Side-chain replacements in an antibody Fv against a Dictyostelium ABM domain

The target was an ABM domain-containing protein from Dictyostelium, with this sequence: MSSTQQVNVLAIASCKPEFTQEFIEFFKTIVKESRKEKGMIKYDLNQDSVNPNVFYVCEEYKSMADFEFHKTTPHFLSMVKYVEGKVESLEIKLMKPIE

The site comprised a largely helical stretch from F67 to V83, the loop residues E84 and V87, and a strand from L90 to L94. It mixed hydrophobic side chains with charged ones such as E68, K71 and K81.

The binder was an antibody Fv that started as: VH: QVQLVQSGGEVKKPGASVKVSCKASGYGFQLYAISWVRQAPGQGLEWMGWISLLSGFTNYEQKFQGRVTMTTDTSTGTAYMELRSLTSDDTAVYYCARGLYGGIPVGEDDDDDVWGQGTTVTVSS VL: DIQLTQSPDSLAVSLGERATINCKSSQSVYNEYYGKDLLAWYQQKPGQPPKLLIYWASNRESGVPDRFSGSGSGTDFTLTISSLQAEDVAVYYCQQGTYNLTTFGGGTKVDIK

Structure prediction before any mutation:
Amino acid sequence: MSSTQQVNVLAIASCKPEFTQEFIEFFKTIVKESRKEKGMIKYDLNQDSVNPNVFYVCEEYKSMADFEFHKTTPHFLSMVKYVEGKVESLEIKLMKPIE
Amino acid sequence: QVQLVQSGGEVKKPGASVKVSCKASGYGFQLYAISWVRQAPGQGLEWMGWISLLSGFTNYEQKFQGRVTMTTDTSTGTAYMELRSLTSDDTAVYYCARGLYGGIPVGEDDDDDVWGQGTTVTVSS
Amino acid sequence: DIQLTQSPDSLAVSLGERATINCKSSQSVYNEYYGKDLLAWYQQKPGQPPKLLIYWASNRESGVPDRFSGSGSGTDFTLTISSLQAEDVAVYYCQQGTYNLTTFGGGTKVDIK
């Protein structure tokens, strides 16, 4: 995996239904802070069109080093603590762009 | 709650390799990194590097570059550190520790300062 | 590339008296995302792994007695034990985690005089 290759990430989270609105408000803050990172190309929160408690975070980083930097930030730590308490399932896929 | 359990102590001859394991328990472990830190008898703490459990990305201290390999087995939640071409200077207790990348100190929860029990590696001629 | 220099290498302090340990970094350990100096202090007793005492220069870890405090900013940091107890006999390390690298200080051995 090249240190200069763009890294794409898809995170799929299912929260308990009673926490759906709380999840949205919390992750809006994570989106805002993540988008300030110099190595962040894209960080978008999306809700499933059918299941309102299912969410997709679409992320694009300039490099693997930038993805690893993201994981050192206080907003990443805050997100980790939130998902440990509120999220029923979490799947994370590391991907490379096809150009 | 997170625990890190390391493999047992080993006695090695100069020129051999050693591979130490560190098994994590608890959920959410793959979102963190594992650092490896060693301590020779009567000496201070020496950071060796870290590995991302999600991506397998590694960052090694320059002193160990070329002699150390860190790997993971995500199916078992186990991190490994292999040190090659051992000398008597490598006699030490080897610790694994959970933390953010680069060892950023975060102590907000009881789970944020988690160290393995240590693995004694003795290199004797 | 950051170096941490602790002083003194050892000190002996009478029971109930103040112990002061210094840590100087070769460059700033401030992280703008945290708004904090990413400097920690660890205590280590023989045969045990290190135990976190202070994080972000001055924040006391849960369960750490009030007699432990951290201070300083930028490159100059201090760990203070306001009233040394018998159980505080240990080696103390500062640690930084900026720039995706970890560095420990050389350690300070604290004994009862």

H: and L: mark its heavy and light chains, each numbered sequentially, and unprefixed residues belong to the target. All structures and binding effects came from computation, not measurement. Each trial altered the current lead, initially the starting design.

Trial 1 made L:Y34M, which on this prediction would weaken binding. The CDR-L1 tyrosine had hydrogen-bonded to the T72 backbone and rested against T73 and P74. Methionine offered neither ring nor hydroxyl, and the variant could not be placed reliably.

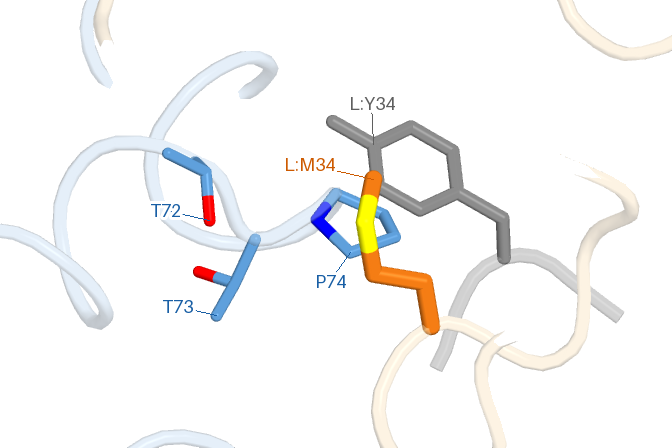
L:Y34M beside T72, T73 and P74, with the old side chain gray, the new one orange and target residues blue. Here and below, any dashes link polar atoms that lie close in one sampled model; only those that persist from model to model count as bonds in the text.

Trial 2 made H:S55V, which seemed in the model to diminish affinity sharply. The CDR-H2 serine had touched M64 and hydrogen-bonded to E68. No dependable pose emerged, perhaps because valine put a branched, nonpolar group beside that carboxylate.

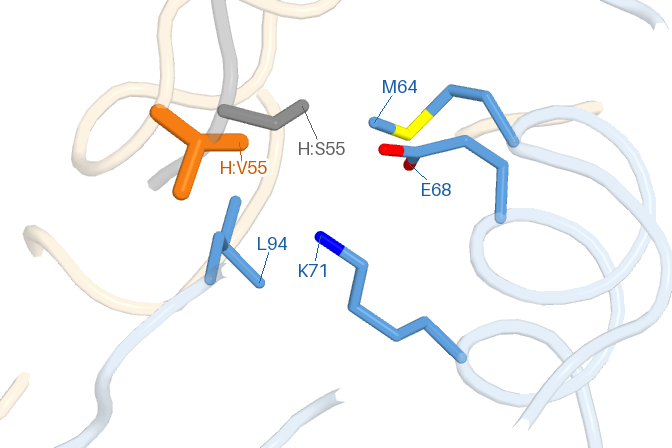
H:S55V laid onto the earlier pose, near M64, E68 and K71.

Trial 3 set L:Y34N against the current lead, and its predicted binding was inferior. The pose was again uncertain. Asparagine could donate a hydrogen bond, but probably lacked tyrosine's reach to T72 and its broad face for P74.

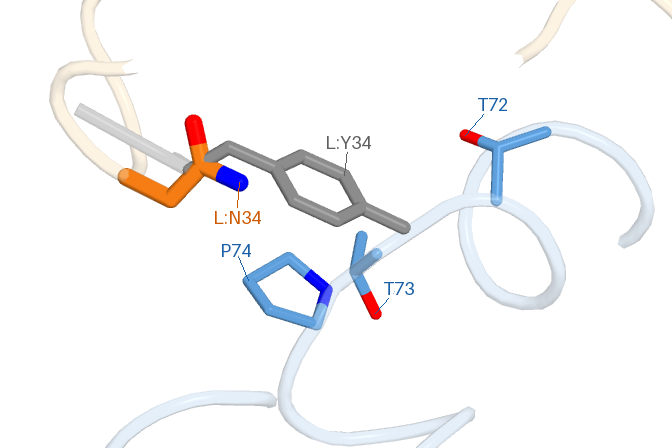
L:Y34N laid onto the earlier pose, near T72, T73 and P74.

Trial 4 made H:Y27F, which was expected to raise affinity. In CDR-H1, tyrosine had met only E84, whereas phenylalanine met V83, E84, V87 and S89. Losing the hydroxyl may have let the ring settle against the valines. This became the current lead.

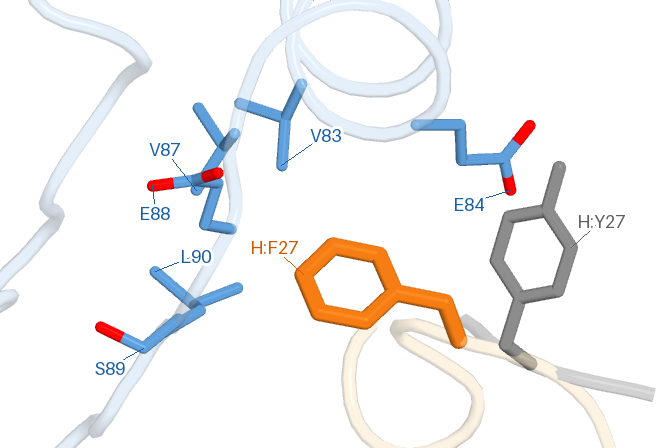
H:Y27F with V83, E84, V87 and S89.

Trial 5 combined H:L31F and L:Y99N, which on this prediction would make binding little different. Phenylalanine kept leucine's neighbours, F76, V80, L90 and I92. In CDR-L3, asparagine gave up tyrosine's hydrogen bond to the A65 backbone and its contacts with E68, F69 and T72. H:F27 and H:L54 also lost contacts, and why so much loss cost so little was unclear. Neither replacement was kept.

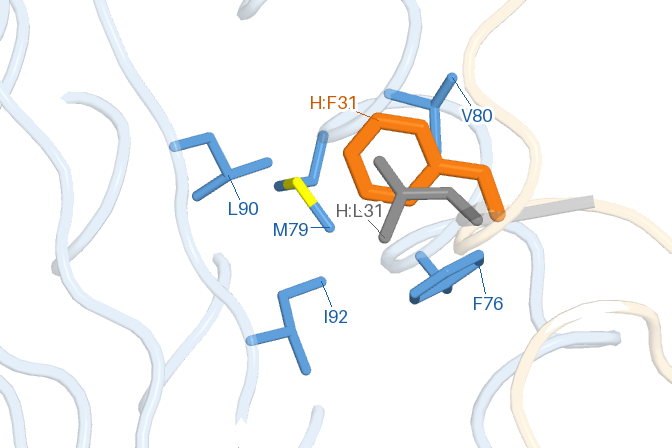
H:L31F among F76, V80, L90 and I92.

Trial 6 paired H:Q30V with H:D112K and seemed to diminish modelled affinity greatly. H:30 had only grazed L90 and I92, and now grazed K71. In CDR-H3, lysine abolished the aspartate's salt bridge to K81, while H:L31 lost L90 and H:Y32 lost V80. Charge repulsion was a plausible cause, though it was not tested separately.

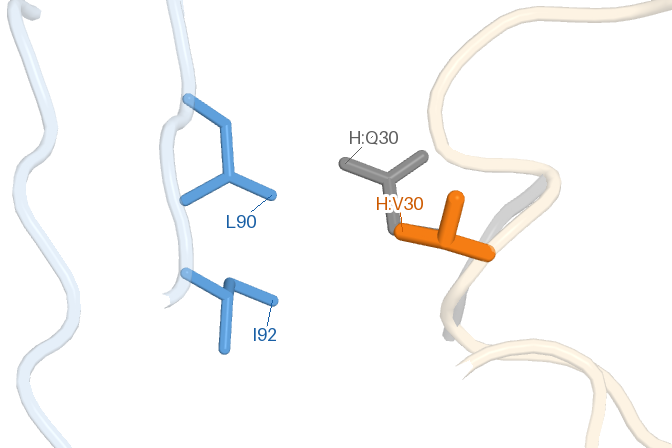
H:Q30V near L90 and I92.

Trial 7 compared H:S55A plus H:D109S with the current lead, and predicted binding was far inferior. The pair removed the hydroxyl that bonded to E68 and a CDR-H3 carboxylate that paired with K81. Either loss could have mattered, and the pose was too uncertain to tell.

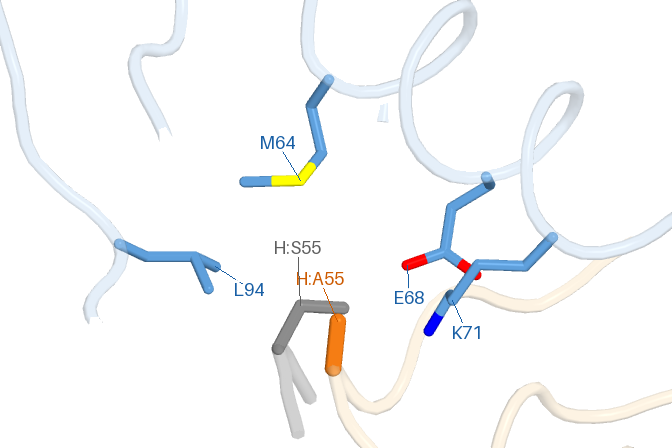
H:S55A near M64, E68 and K71.

Trial 8 combined H:L31F with L:Y99G, which was expected to leave affinity roughly intact. Phenylalanine added V83 to leucine's contacts, while glycine made no steady contact. H:F27 lost V83 and E84, and H:Y101 lost a hydrogen bond to K71. Either L:Y99 mattered little or H:F31 offset its loss. The current lead stayed.

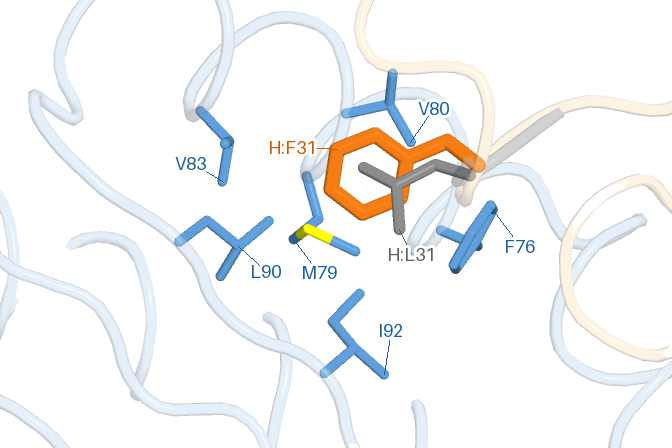
H:L31F among F76, V80, V83, L90 and I92.

Trial 9 made H:Y32N, which on this prediction would weaken binding. Tyrosine had covered V80 and hydrogen-bonded to E84. Asparagine merely brushed E84, and the bond from H:Y101 to K71 also disappeared. The shorter side chain apparently could not span the hydrophobic and charged partners.

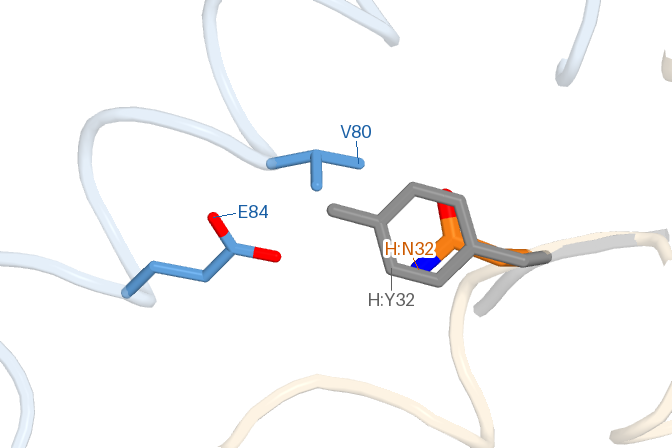
H:Y32N with V80 and E84.

Trial 10 paired H:G28L with L:Y33L and seemed to enhance modelled affinity. Where glycine had made no steady contact, H:L28 lay against E84 and bonded to it through its own backbone. L:L33 kept tyrosine's contacts with F69 and P74. H:Q30 gained a hydrogen bond to the L90 backbone, L:Y34 gained one to the T73 backbone, and H:Y101 reached F76, although H:F27 lost V83 and E84 and H:L31 lost F76. Neither replacement could be credited alone, and both were carried forward.

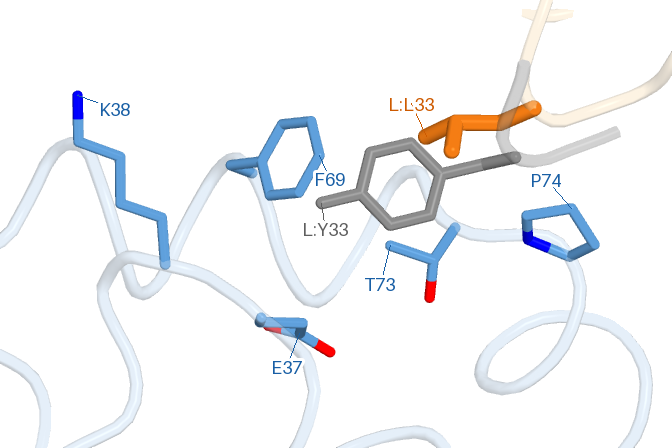
L:Y33L with F69, T73 and P74.

Trial 11 set H:F57P against the current lead, and its predicted binding was superior. Proline kept the contact with E68 but gave up M64. Elsewhere, H:L28 gained V83 and V87, and H:Q30 settled against L90. Proline may have stiffened CDR-H2 or let the Fv seat differently, since its own contacts did not explain the gain. It was kept.

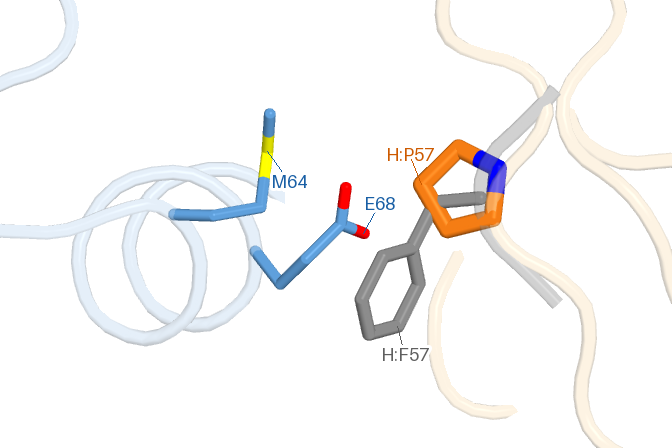
H:F57P near M64 and E68.

Trial 12 made H:Y32M and L:L33G, which together were expected to lower affinity severely. Methionine could not reproduce tyrosine's hydrogen bond to E84, and glycine left no side chain to cover F69, T73 and P74. No reliable pose was found, and the two effects could not be separated.

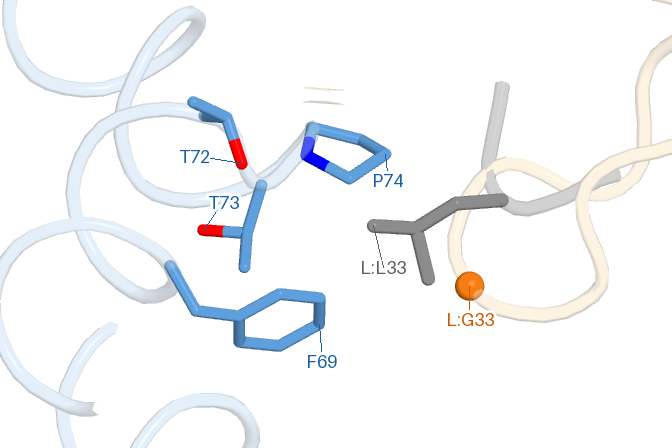
L:L33G near F69, T73 and P74.

Trial 13 returned to L:Y34M, which on this prediction would make binding much weaker. Tyrosine by then bonded to the backbones of T72 and T73 and also lay against P74 and L77. Methionine only skimmed T72 and L77, and H:Q30, H:L31 and H:P57 each lost a contact. The larger penalty may have reflected the tyrosine's expanded role.

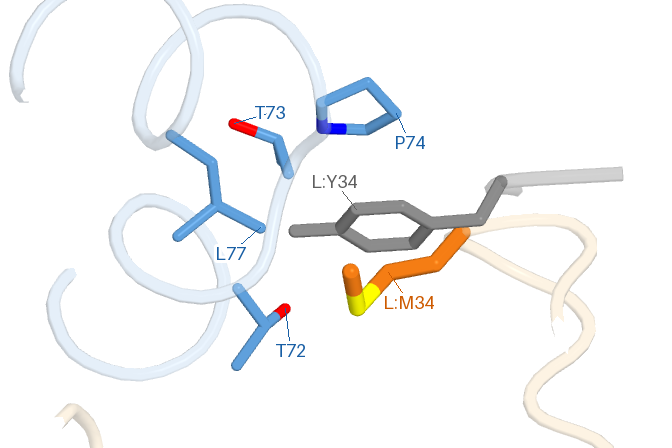
L:Y34M with T72, T73, P74 and L77.

Trial 14 paired H:D109G with L:T102S and seemed to leave modelled affinity about intact. H:D109 by then only grazed K81, so glycine had little to give up. L:102, in CDR-L3, had no steady target contact as either residue. The pair was not adopted.

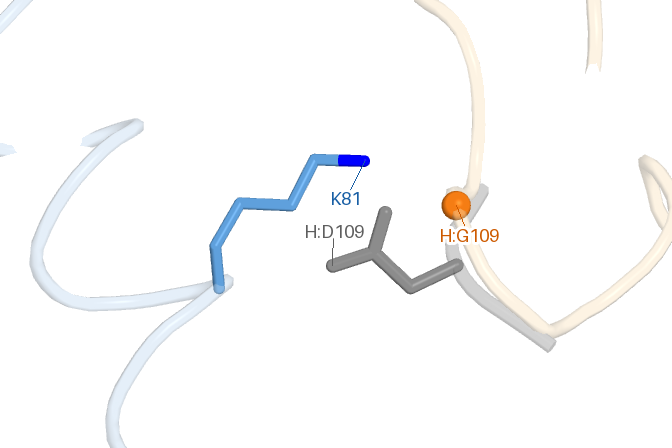
H:D109G near K81.

Trial 15 compared H:L28P plus H:L31I with the current lead, and predicted binding was far inferior. H:L28 had touched V83, E84, V87 and L90, and H:L31 had touched M79, V80 and L90. Proline's missing amide hydrogen may have cost the backbone bond to E84, or isoleucine's branching may have spoiled the fit. The pose was unresolved.

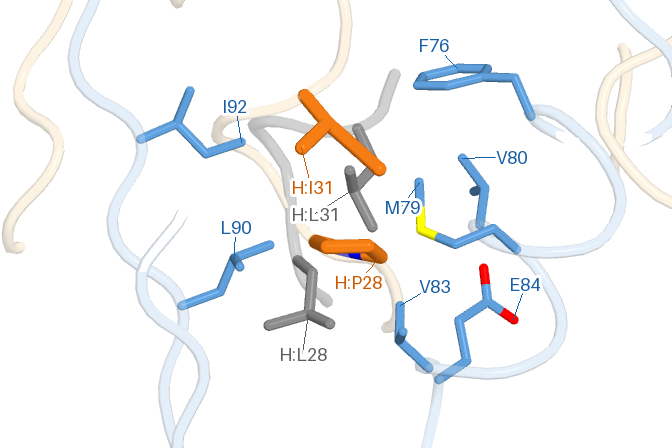
H:L28P and H:L31I near M79, V80, V83, E84 and L90.

Trial 16 made H:Q30F and H:S55A, which were expected to lower affinity markedly. Glutamine had bonded to the L90 backbone and lain along L90 and I92, a polar role that phenylalanine's ring could not fill. H:S55 had only brushed L94 in the current lead, yet its earlier replacements had also fared badly. Without a trustworthy pose, either change remained suspect.

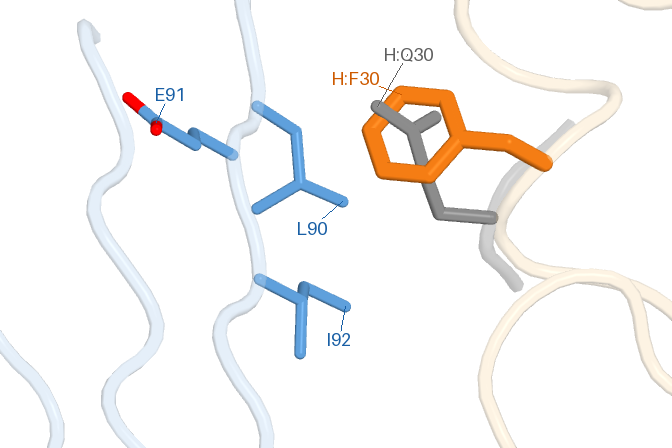
H:Q30F laid onto the earlier pose, near L90, E91 and I92.

Trial 17 combined H:L100F with H:D109G, which on this prediction would strengthen binding. In CDR-H3, leucine had touched only L77, whereas phenylalanine reached T72, F76 and L77. H:109 grazed K81 both before and after. The wider ring was the likelier contributor, given trial 14, although it was never tested alone. Both were kept.

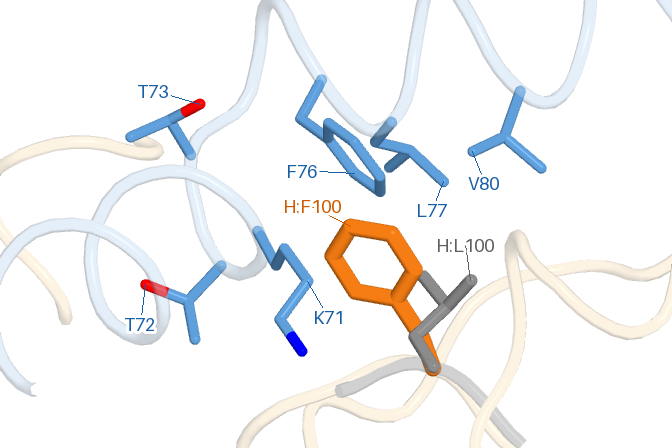
H:L100F with T72, F76 and L77.

This design was the best overall, with a confidently modelled interface and far better predicted binding than the start. It carried H:Y27F, H:G28L, H:F57P, H:L100F, H:D109G and L:Y33L: VH: QVQLVQSGGEVKKPGASVKVSCKASGFLFQLYAISWVRQAPGQGLEWMGWISLLSGPTNYEQKFQGRVTMTTDTSTGTAYMELRSLTSDDTAVYYCARGFYGGIPVGEGDDDDVWGQGTTVTVSS VL: DIQLTQSPDSLAVSLGERATINCKSSQSVYNELYGKDLLAWYQQKPGQPPKLLIYWASNRESGVPDRFSGSGSGTDFTLTISSLQAEDVAVYYCQQGTYNLTTFGGGTKVDIK

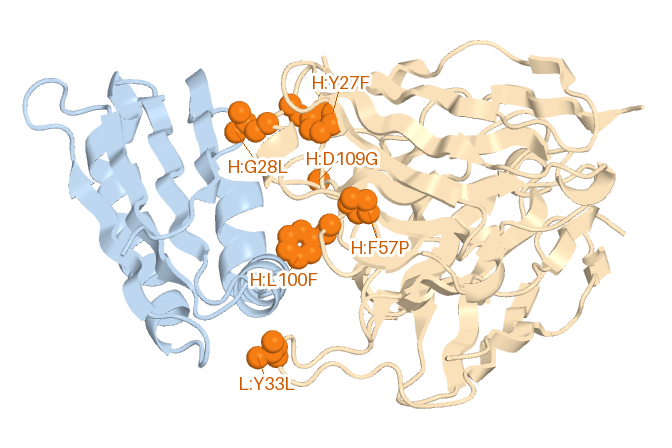
The final complex, with the target pale blue, the binder pale orange and side chains that differ from the start as orange spheres.

The predictions favored hydrophobic cover of the target's helical face and strand. H:F100 lay over F76 and L77, H:L31 over M79, V80 and L90, H:L28 over V83 and V87, H:L54 over F67, I92 and L94, and L:L33 over F69 and P74. Phenylalanine at H:27 and proline at H:57 were each favored when introduced, although neither was a main contact in the end.

They also favored polar groups with the right reach: tyrosine at L:34 for the T72 and T73 backbones, a small hydroxyl at H:55 for E68 and K71, and glutamine at H:30 for the L90 backbone. Tyrosine was preferred at H:32, beside V80 and E84. They argued against removing the ring at L:34 or H:32 and against valine at H:55. On the weaker evidence of paired replacements, they also disfavored lysine near K81, proline at H:28, glycine at L:33 and hydrophobic residues at H:30.